# Substitutions in an antibody Fv against a bacterial putative repeat protein

The target is a bacterial putative repeat protein of the TIGR03833 family.

Target sequence: MNGTERKNIRPGSRVRIVRKEHQRTGQLTEGIVKDLLTNSAVHHRGIKVRLDSGIVGRVQEILD

Starting Fv, numbered sequentially along each chain: VH: QVQLVQSGAEVKKPGASVKVSCKAFGYISLFHASHWVRQAPGQGLEWVGWISPYNGVTNYAQKFQGRVTMTRDTSISTAYMELSRLRSDDTAVYYCARDDDEDDDGDGLAYWGQGTMVTVSS VL: DIQMTQSPSSVSASVGDRVTIACRASQSDETIFNWYQQRPGKAPQLLIYADSKLQSGVPSRFSGSGSGTDFTLTINSLQPEDFATYYCQQDYDGVWTFGGGTKLEIK

Backbone model:
């Protein structure tokens, strides 16, 4: 699923995000979406979210 | 610190295709989008589209939909734009450009390639 | 699709003048405006991003302001190196649109 489109993501979605500090390494963080932080329908770097854990990053993979 | 180096000028006939490359040097991020912007002689800037780092997802300006394909090869830090069924009004300088990853709300194109002149003539 | 109206299309000014360039979008949803300078024969350079933030290395005589659909670029105390073409650009829901440009010429 396309993580650049807000419509594909909702609270409760299981995702892998990239945190700002991991952009050089490519390390992803898996979690459950709590909030969508990007308001636009599409963002070229991925939709920014906050996970239930409080971790913030841009969605790279949508797992469910 | 990022430098974008584009492939050389191209002369094409109407109906042909062209593929322009854009190689990134310096600080390399896997999570930057590559944009393509063109400028016909004496004219303004025109956005062609972007290719996202996320699995190579693309978004094209409506007028290029169906004629443009953007791809990337992350192993060599290179983005590509291919424009097919060329016509004379596709004659332009084609730029690749990237944002800076310093600011989450700043999406300006901080890095630009030198441009690639594509001339379409019979 | 977004229409961008940039005005004036050209302006003639003297060193030391204050110049203002306007940009208006046809849509008013949450958007980001950027400004670019293009010197003759060169690639564009980012001046202002996220509506009003100065790109690193850009002199403080450049400023961006505005909200909604109406944005301006201001150059205070124009310098000889500032004559160039200026473009606004909007990102609306992942679709990028440039204004038509403003050519700044020295009198």
């Amino acid at each position: 699923m396309n993580g650049t489109e807000r419509k594909n993501i909702r609270p409760g979605s299981r995702v892998r995000i990239v945190r700002k500090e991991h952009q050089r390494t490519g390390q992803l963080t898996e979690g459950i979406v709590k909030d969508l932080l990007t308001n636009s329908a599409v963002h070229h770097r991925g939709i920014k979210v906050r996970l239930d854990s409080g971790i913030v990053g841009r969605v790279q993979e949508i797992l469910d | 610190q990022v430098q974008l180096v584009q492939s050389g000028a191209e002369v094409k006939k109407p109906g042909a295709s062209v593929k322009v490359s854009c190689k990134a040097f310096g600080y390399i991020s896997l999570f930057h989008a590559s944009h393509w912007v063109r400028q016909a002689p004496g004219q303004g800037l025109e956005w062609v589209g972007w290719i996202s780092p996320y699995n190579g997802v693309t978004n094209y300006a409506q007028k290029f939909q169906g004629r443009v394909t953007m791809t990337r090869d992350t192993s060599i830090s290179t983005a590509y734009m291919e424009l097919s069924r060329l016509r004379s009004d596709d004659t332009a300088v084609y730029y690749c450009a990237r944002d800076d990853d310093e600011d989450d709300d700043g999406d300006g194109l901080a890095y630009w390639g030198q441009g690639t002149m594509v001339t379409v003539s019979s | 699709d977004i229409q961008m109206t940039q005005s004036p299309s050209s302006v003639s000014a003297s060193v030391g003048d204050r110049v203002t360039i306007a940009c208006r979008a046809s849509q008013s949803d949450e958007t980001i405006f950027n400004w670019y300078q293009q010197r003759p024969g060169k690639a564009p350079q980012l001046l202002i991003y996220a509506d009003s933030k100065l790109q690193s290395g850009v002199p403080s005589r450049f400023s961006g302001s505005g909200s909604g659909t109406d944005f301006t670029l201001t150059i205070n105390s124009l310098q000889p190196e500032d004559f160039a073409t200026y473009y606004c650009q909007q990102d609306y829901d992942g679709v990028w649109t440039f204004g038509g440009g403003t050519k700044l010429e020295i009198k």

All structures and outcomes here are computed predictions, with no binding measured.

## Step 1: light Trp96Tyr

If light Trp96Tyr is applied to the starting design, our first template, predicted binding stays about flat. The CDR-L3 tryptophan only grazes target His44, so a smaller ring may have little to lose, although the variant cannot be placed reliably. The template is unchanged.

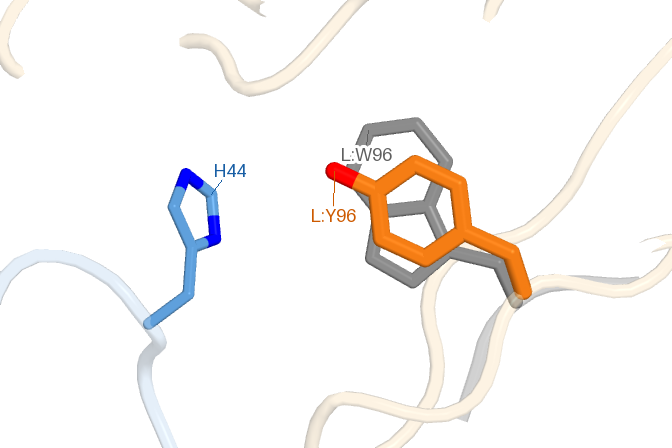
Light Trp96Tyr beside target His44, with the old side chain gray, the new one orange and the target blue. Only one of the repeated predictions is pictured each time, with dashes for its possible hydrogen bonds; a bond that most other predictions lack is treated as absent in the text.

## Step 2: heavy Asp104Ala

Built from the template, the heavy Asp104Ala variant is predicted to be the weaker binder. This CDR-H3 aspartate forms a salt bridge with target Lys48, and its backbone hydrogen-bonds to target Arg45. The variant's pose is uncertain, but losing a negative charge beside basic residues is a plausible cost. Aspartate stays.

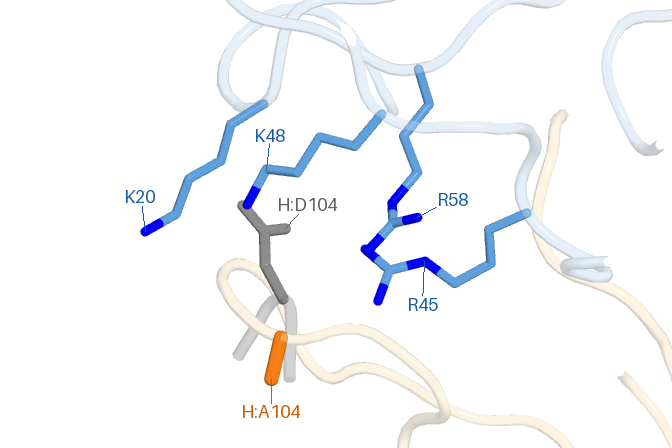
Heavy Asp104Ala with target Lys20, Arg45, Lys48 and Arg58.

## Step 3: heavy Asp103Glu

For heavy Asp103Glu, predicted affinity stays roughly level. The aspartate, also in CDR-H3, just brushes target Arg45. Glutamate preserves the charge, which may be enough, though its contacts remain unresolved. The substitution is not kept.

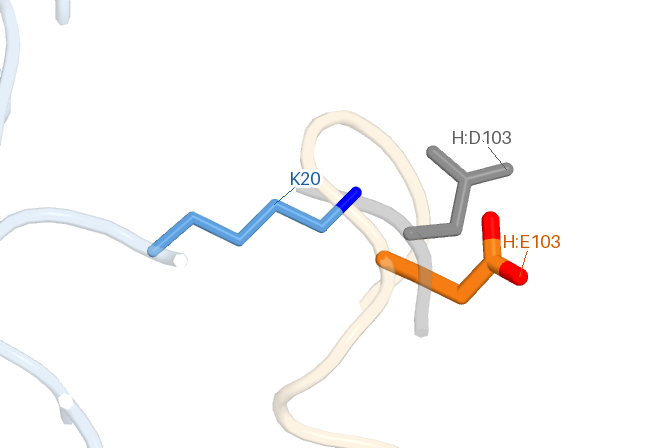
Heavy Asp103Glu with target Lys20.

## Step 4: heavy Ser52Leu/Asp99Pro

The binder with heavy Ser52Leu/Asp99Pro is a stronger predicted hit than the template. Heavy Ser52 in CDR-H2 hydrogen-bonds to the backbone of target His44, whereas leucine lightly touches target Thr4, His44 and Gln60. Heavy Asp99 in CDR-H3 hydrogen-bonds to target His44 and pairs with target Arg45, whereas proline makes no lasting contact.

New bonds appear elsewhere: heavy His32 and Tyr54 hydrogen-bond to target Arg45 and Glu61 respectively, and heavy Glu102 forms a salt bridge with target Arg24. The loops may settle more favorably, but neither substitution can be credited alone. Both enter the template.

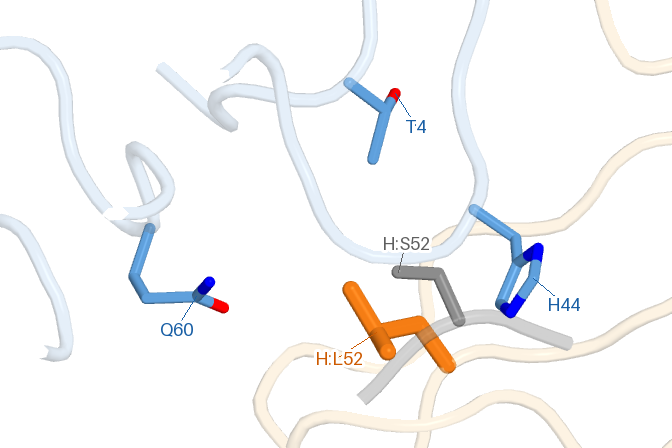
Heavy Ser52Leu with target Thr4, His44 and Gln60.

## Step 5: light Asp93Leu

Modeling suggests that light Asp93Leu greatly loosens binding. The CDR-L3 aspartate rests against target Ser40 and Ala41 and hydrogen-bonds to the latter's backbone. No dependable pose emerges for leucine, but its side chain cannot make that bond and probably suits this polar edge poorly. The template keeps aspartate.

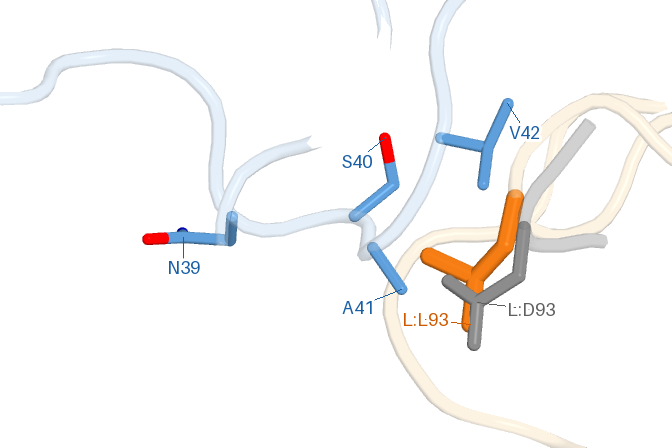
Light Asp93Leu laid onto the earlier design's pose, with target Asn39, Ser40, Ala41 and Val42.

## Step 6: heavy Trp50Ala

The predicted change in binding for heavy Trp50Ala is a large decrease. The CDR-H2 tryptophan lies against target Thr4, Val42 and His44. A methyl group presumably cannot replace that broad packing surface, though the variant's placement is uncertain. Tryptophan is retained.

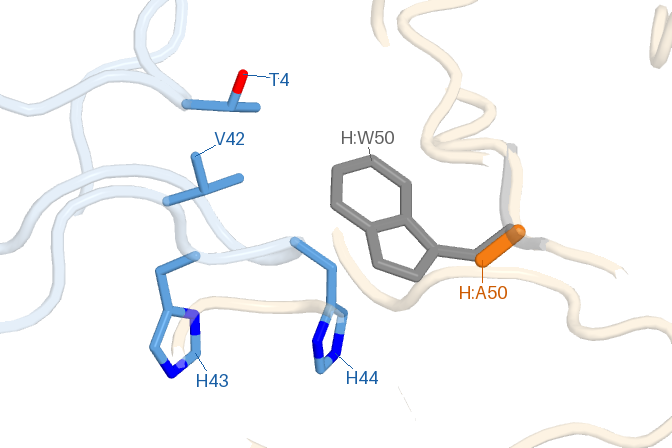
Heavy Trp50Ala laid onto the earlier design's pose, with target Thr4, Val42, His43 and His44.

## Step 7: heavy Tyr27Arg

If heavy Tyr27Arg is applied, binding is expected to drop sharply. The CDR-H1 tyrosine lies along target Arg24 and hydrogen-bonds to the backbone of target Gln23. Arginine would bring like charges together, but without a reliable pose, repulsion remains an inference. The substitution is dropped.

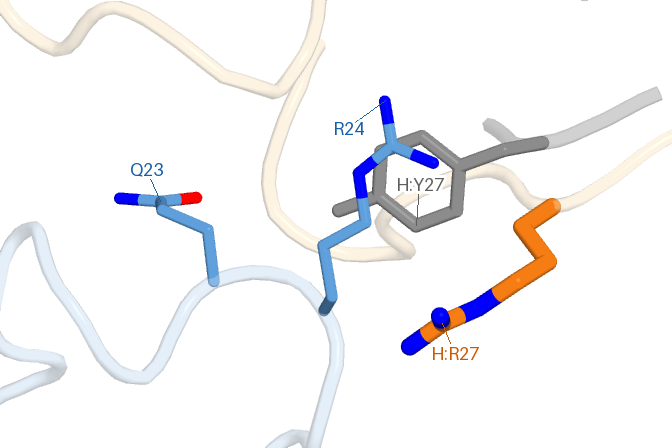
Heavy Tyr27Arg with target Gln23 and Arg24.

## Step 8: heavy Ala33Ser

Built from the template, the heavy Ala33Ser variant is predicted to be the stronger binder. Both side chains sit against target His44 from CDR-H1, so the contacts do not explain the gain. A small, neutral hydroxyl may simply suit the polar histidine. Serine is carried forward.

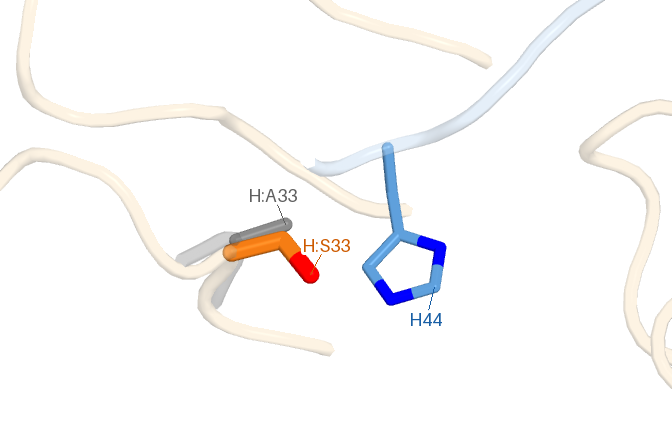
Heavy Ala33Ser with target His44.

## Step 9: heavy His32Thr

For heavy His32Thr, predicted affinity rises greatly. The CDR-H1 histidine both presses against and hydrogen-bonds to target Arg45; threonine keeps only the hydrogen bond. Heavy Tyr27 and Asn55 gain hydrogen bonds to the backbones of target Arg24 and Gln60 respectively. Target Arg45 gains one from the backbone of heavy Asp100, while losing its backbone bond and salt bridge with heavy Asp104.

The smaller side chain may give the loops room to close around this arginine. Threonine joins the template.

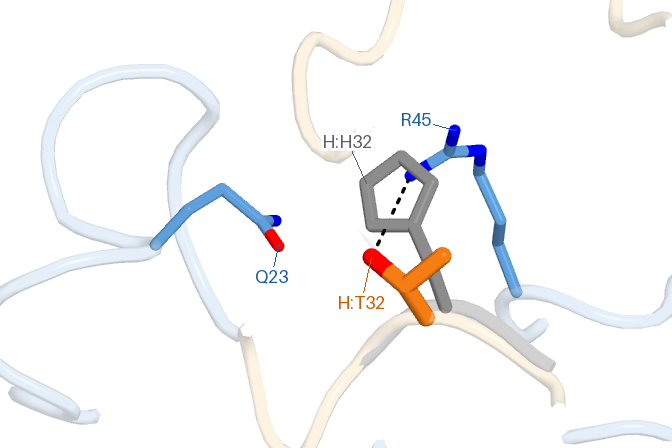
Heavy His32Thr with target Gln23 and Arg45.

## Step 10: heavy Leu52Thr/Pro99Val

The binder with heavy Leu52Thr/Pro99Val is predicted to be comparable to the template. Threonine keeps leucine's glancing contacts with target Thr4 and His44, but not those with target Arg45 and Gln60. Valine rests on target His44, which proline only skims. Meanwhile, heavy Thr32 and Asp101 lose hydrogen bonds to target Arg45, and heavy Asp104 loses a salt bridge with target Lys20. Packing gains may offset polar losses. Neither substitution is kept.

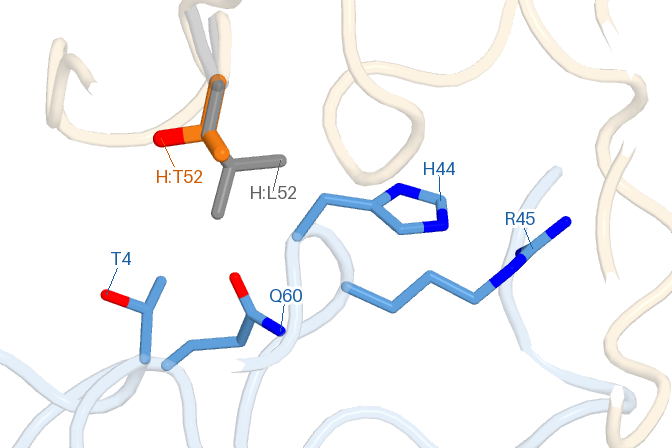
Heavy Leu52Thr with target Thr4, His44, Arg45 and Gln60.

## Step 11: heavy Asn55Ser

The modeled complex suggests that heavy Asn55Ser tightens binding. The CDR-H2 asparagine hydrogen-bonds to the backbone of target Gln60, while serine merely grazes target Asn2. These contacts leave the improvement unexplained. Serine enters the template.

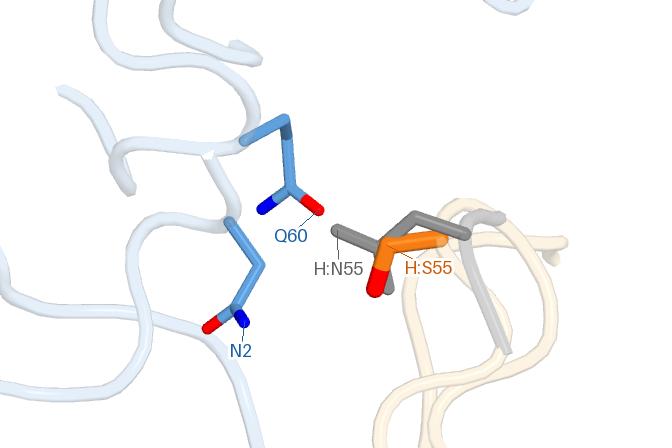
Heavy Asn55Ser with target Asn2 and Gln60.

## Step 12: heavy Tyr27Trp

The computed change in binding for heavy Tyr27Trp is negligible. Tryptophan lacks tyrosine's hydrogen bond to the backbone of target Arg24 but covers both target Gln23 and Arg24. That wider packing may compensate for losses in CDR-H3, where heavy Asp101 and Glu102 give up backbone bonds to target Arg45. Tyrosine stays.

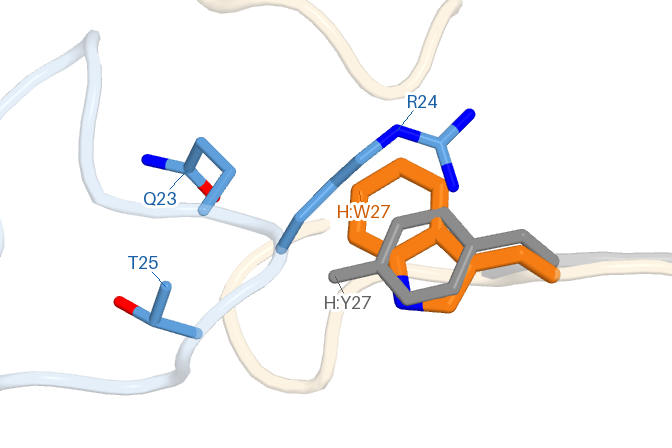
Heavy Tyr27Trp with target Gln23, Arg24 and Thr25.

## Step 13: heavy Tyr27Met/Asp100Lys

If heavy Tyr27Met/Asp100Lys is applied, predicted binding stays about flat. Methionine still lies against target Arg24, without tyrosine's hydrogen bond, and heavy Glu102 stops packing against target Lys20. At heavy position 100, both residues bond to target Arg45 through their backbone, which may explain why the charge reversal is tolerated in this pair. The template is unchanged.

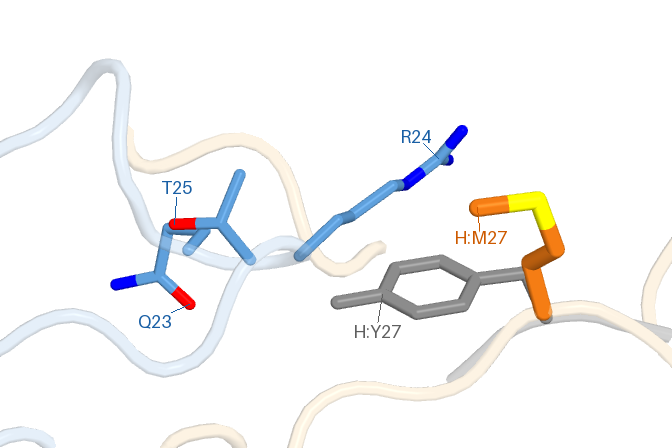
Heavy Tyr27Met with target Gln23, Arg24 and Thr25.

## Step 14: heavy Ser33Asp

Built from the template, the heavy Ser33Asp variant is predicted to be a much weaker binder. Aspartate keeps serine's packing against target His44, adds a hydrogen bond to it, and forms a salt bridge with target Arg45.

However, the binder shifts. Heavy Leu30 meets target Gln23 and Arg24, but heavy Trp50 leaves target Thr4 and Val42, and heavy Tyr27 loses its bond to target Arg24. The new charge apparently gains local bonds at the expense of the wider fit. Serine stays.

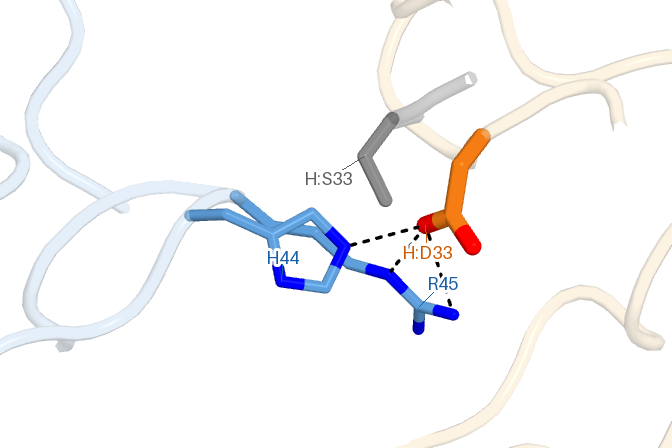
Heavy Ser33Asp with target His44 and Arg45.

## Step 15: heavy Glu102Asp

For heavy Glu102Asp, predicted affinity stays roughly level. The shorter CDR-H3 residue keeps the backbone bond to target Arg45 but loses the packing and salt bridge with target Lys20, suggesting that those contacts contribute little. Glutamate is retained.

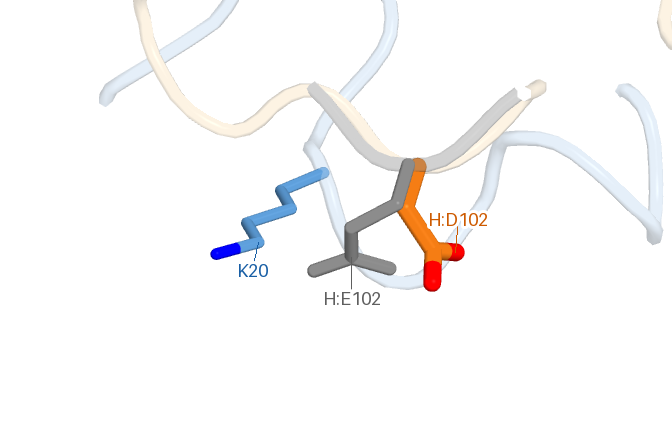
Heavy Glu102Asp with target Lys20.

## Step 16: light Asp51Thr

The binder with light Asp51Thr is expected to bind about as well as the template. Neither residue at this CDR-L2 position makes persistent contact with the target, which probably explains the tolerance. Heavy Glu102 again loses its packing against target Lys20. The substitution is not kept.

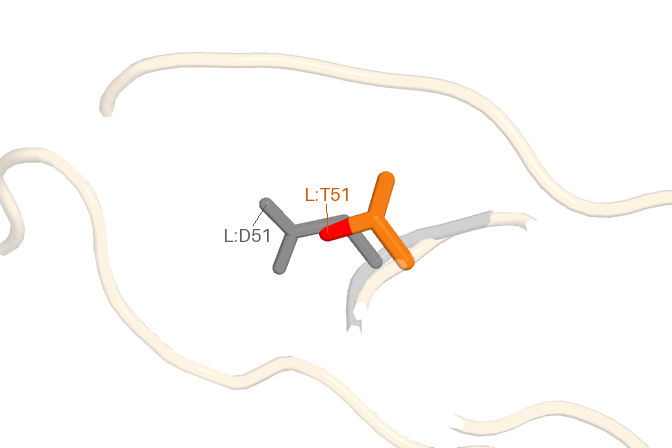
Light Asp51Thr, with no target residue near enough to draw.

## The final design

The best design carries heavy His32Thr/Ala33Ser/Ser52Leu/Asn55Ser/Asp99Pro and the original light chain. It is predicted to bind far better than the start, and its interface is modeled with confidence.

Final sequence: VH: QVQLVQSGAEVKKPGASVKVSCKAFGYISLFTSSHWVRQAPGQGLEWVGWILPYSGVTNYAQKFQGRVTMTRDTSISTAYMELSRLRSDDTAVYYCARPDDEDDDGDGLAYWGQGTMVTVSS VL: DIQMTQSPSSVSASVGDRVTIACRASQSDETIFNWYQQRPGKAPQLLIYADSKLQSGVPSRFSGSGSGTDFTLTINSLQPEDFATYYCQQDYDGVWTFGGGTKLEIK

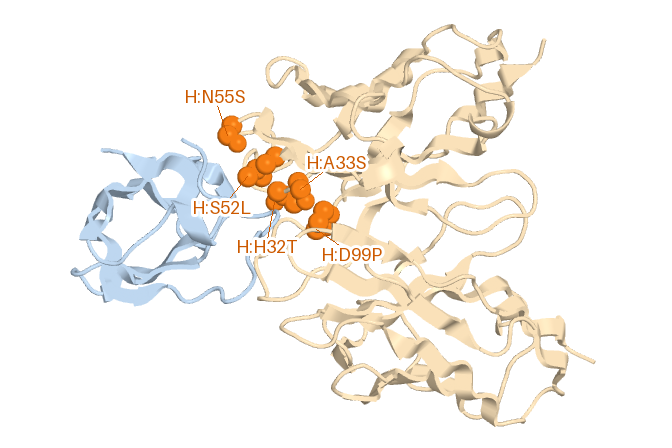
The whole final complex, with the target pale blue, the binder pale orange and the side chains that differ from the start as orange spheres.

## What this target wants from a binder

The predictions favor an interface centered on target His44 and Arg45, met by small, neutral hydroxyl side chains at heavy 32 and 33. They also favor tryptophan at heavy 50 for broad packing, and aspartate at light 93 to bond with the target backbone. Serine at heavy 55 helps, as does the heavy Leu52/Pro99 pair, though threonine and valine together serve similarly.

An acidic CDR-H3 complements target Lys20, Arg45, Lys48 and Arg58, although not every charge appears necessary. Heavy 27 suits a large, uncharged side chain against target Arg24. Heavy Phe31 and Tyr54 add aromatic packing around target Leu28 and Gln60, but remain untested.

The predictions disfavor arginine at heavy 27, aspartate at heavy 33, leucine at light 93, and alanine at heavy 50 or, in the starting design, at heavy 104. They reward the fit of the whole interface over any single added bond.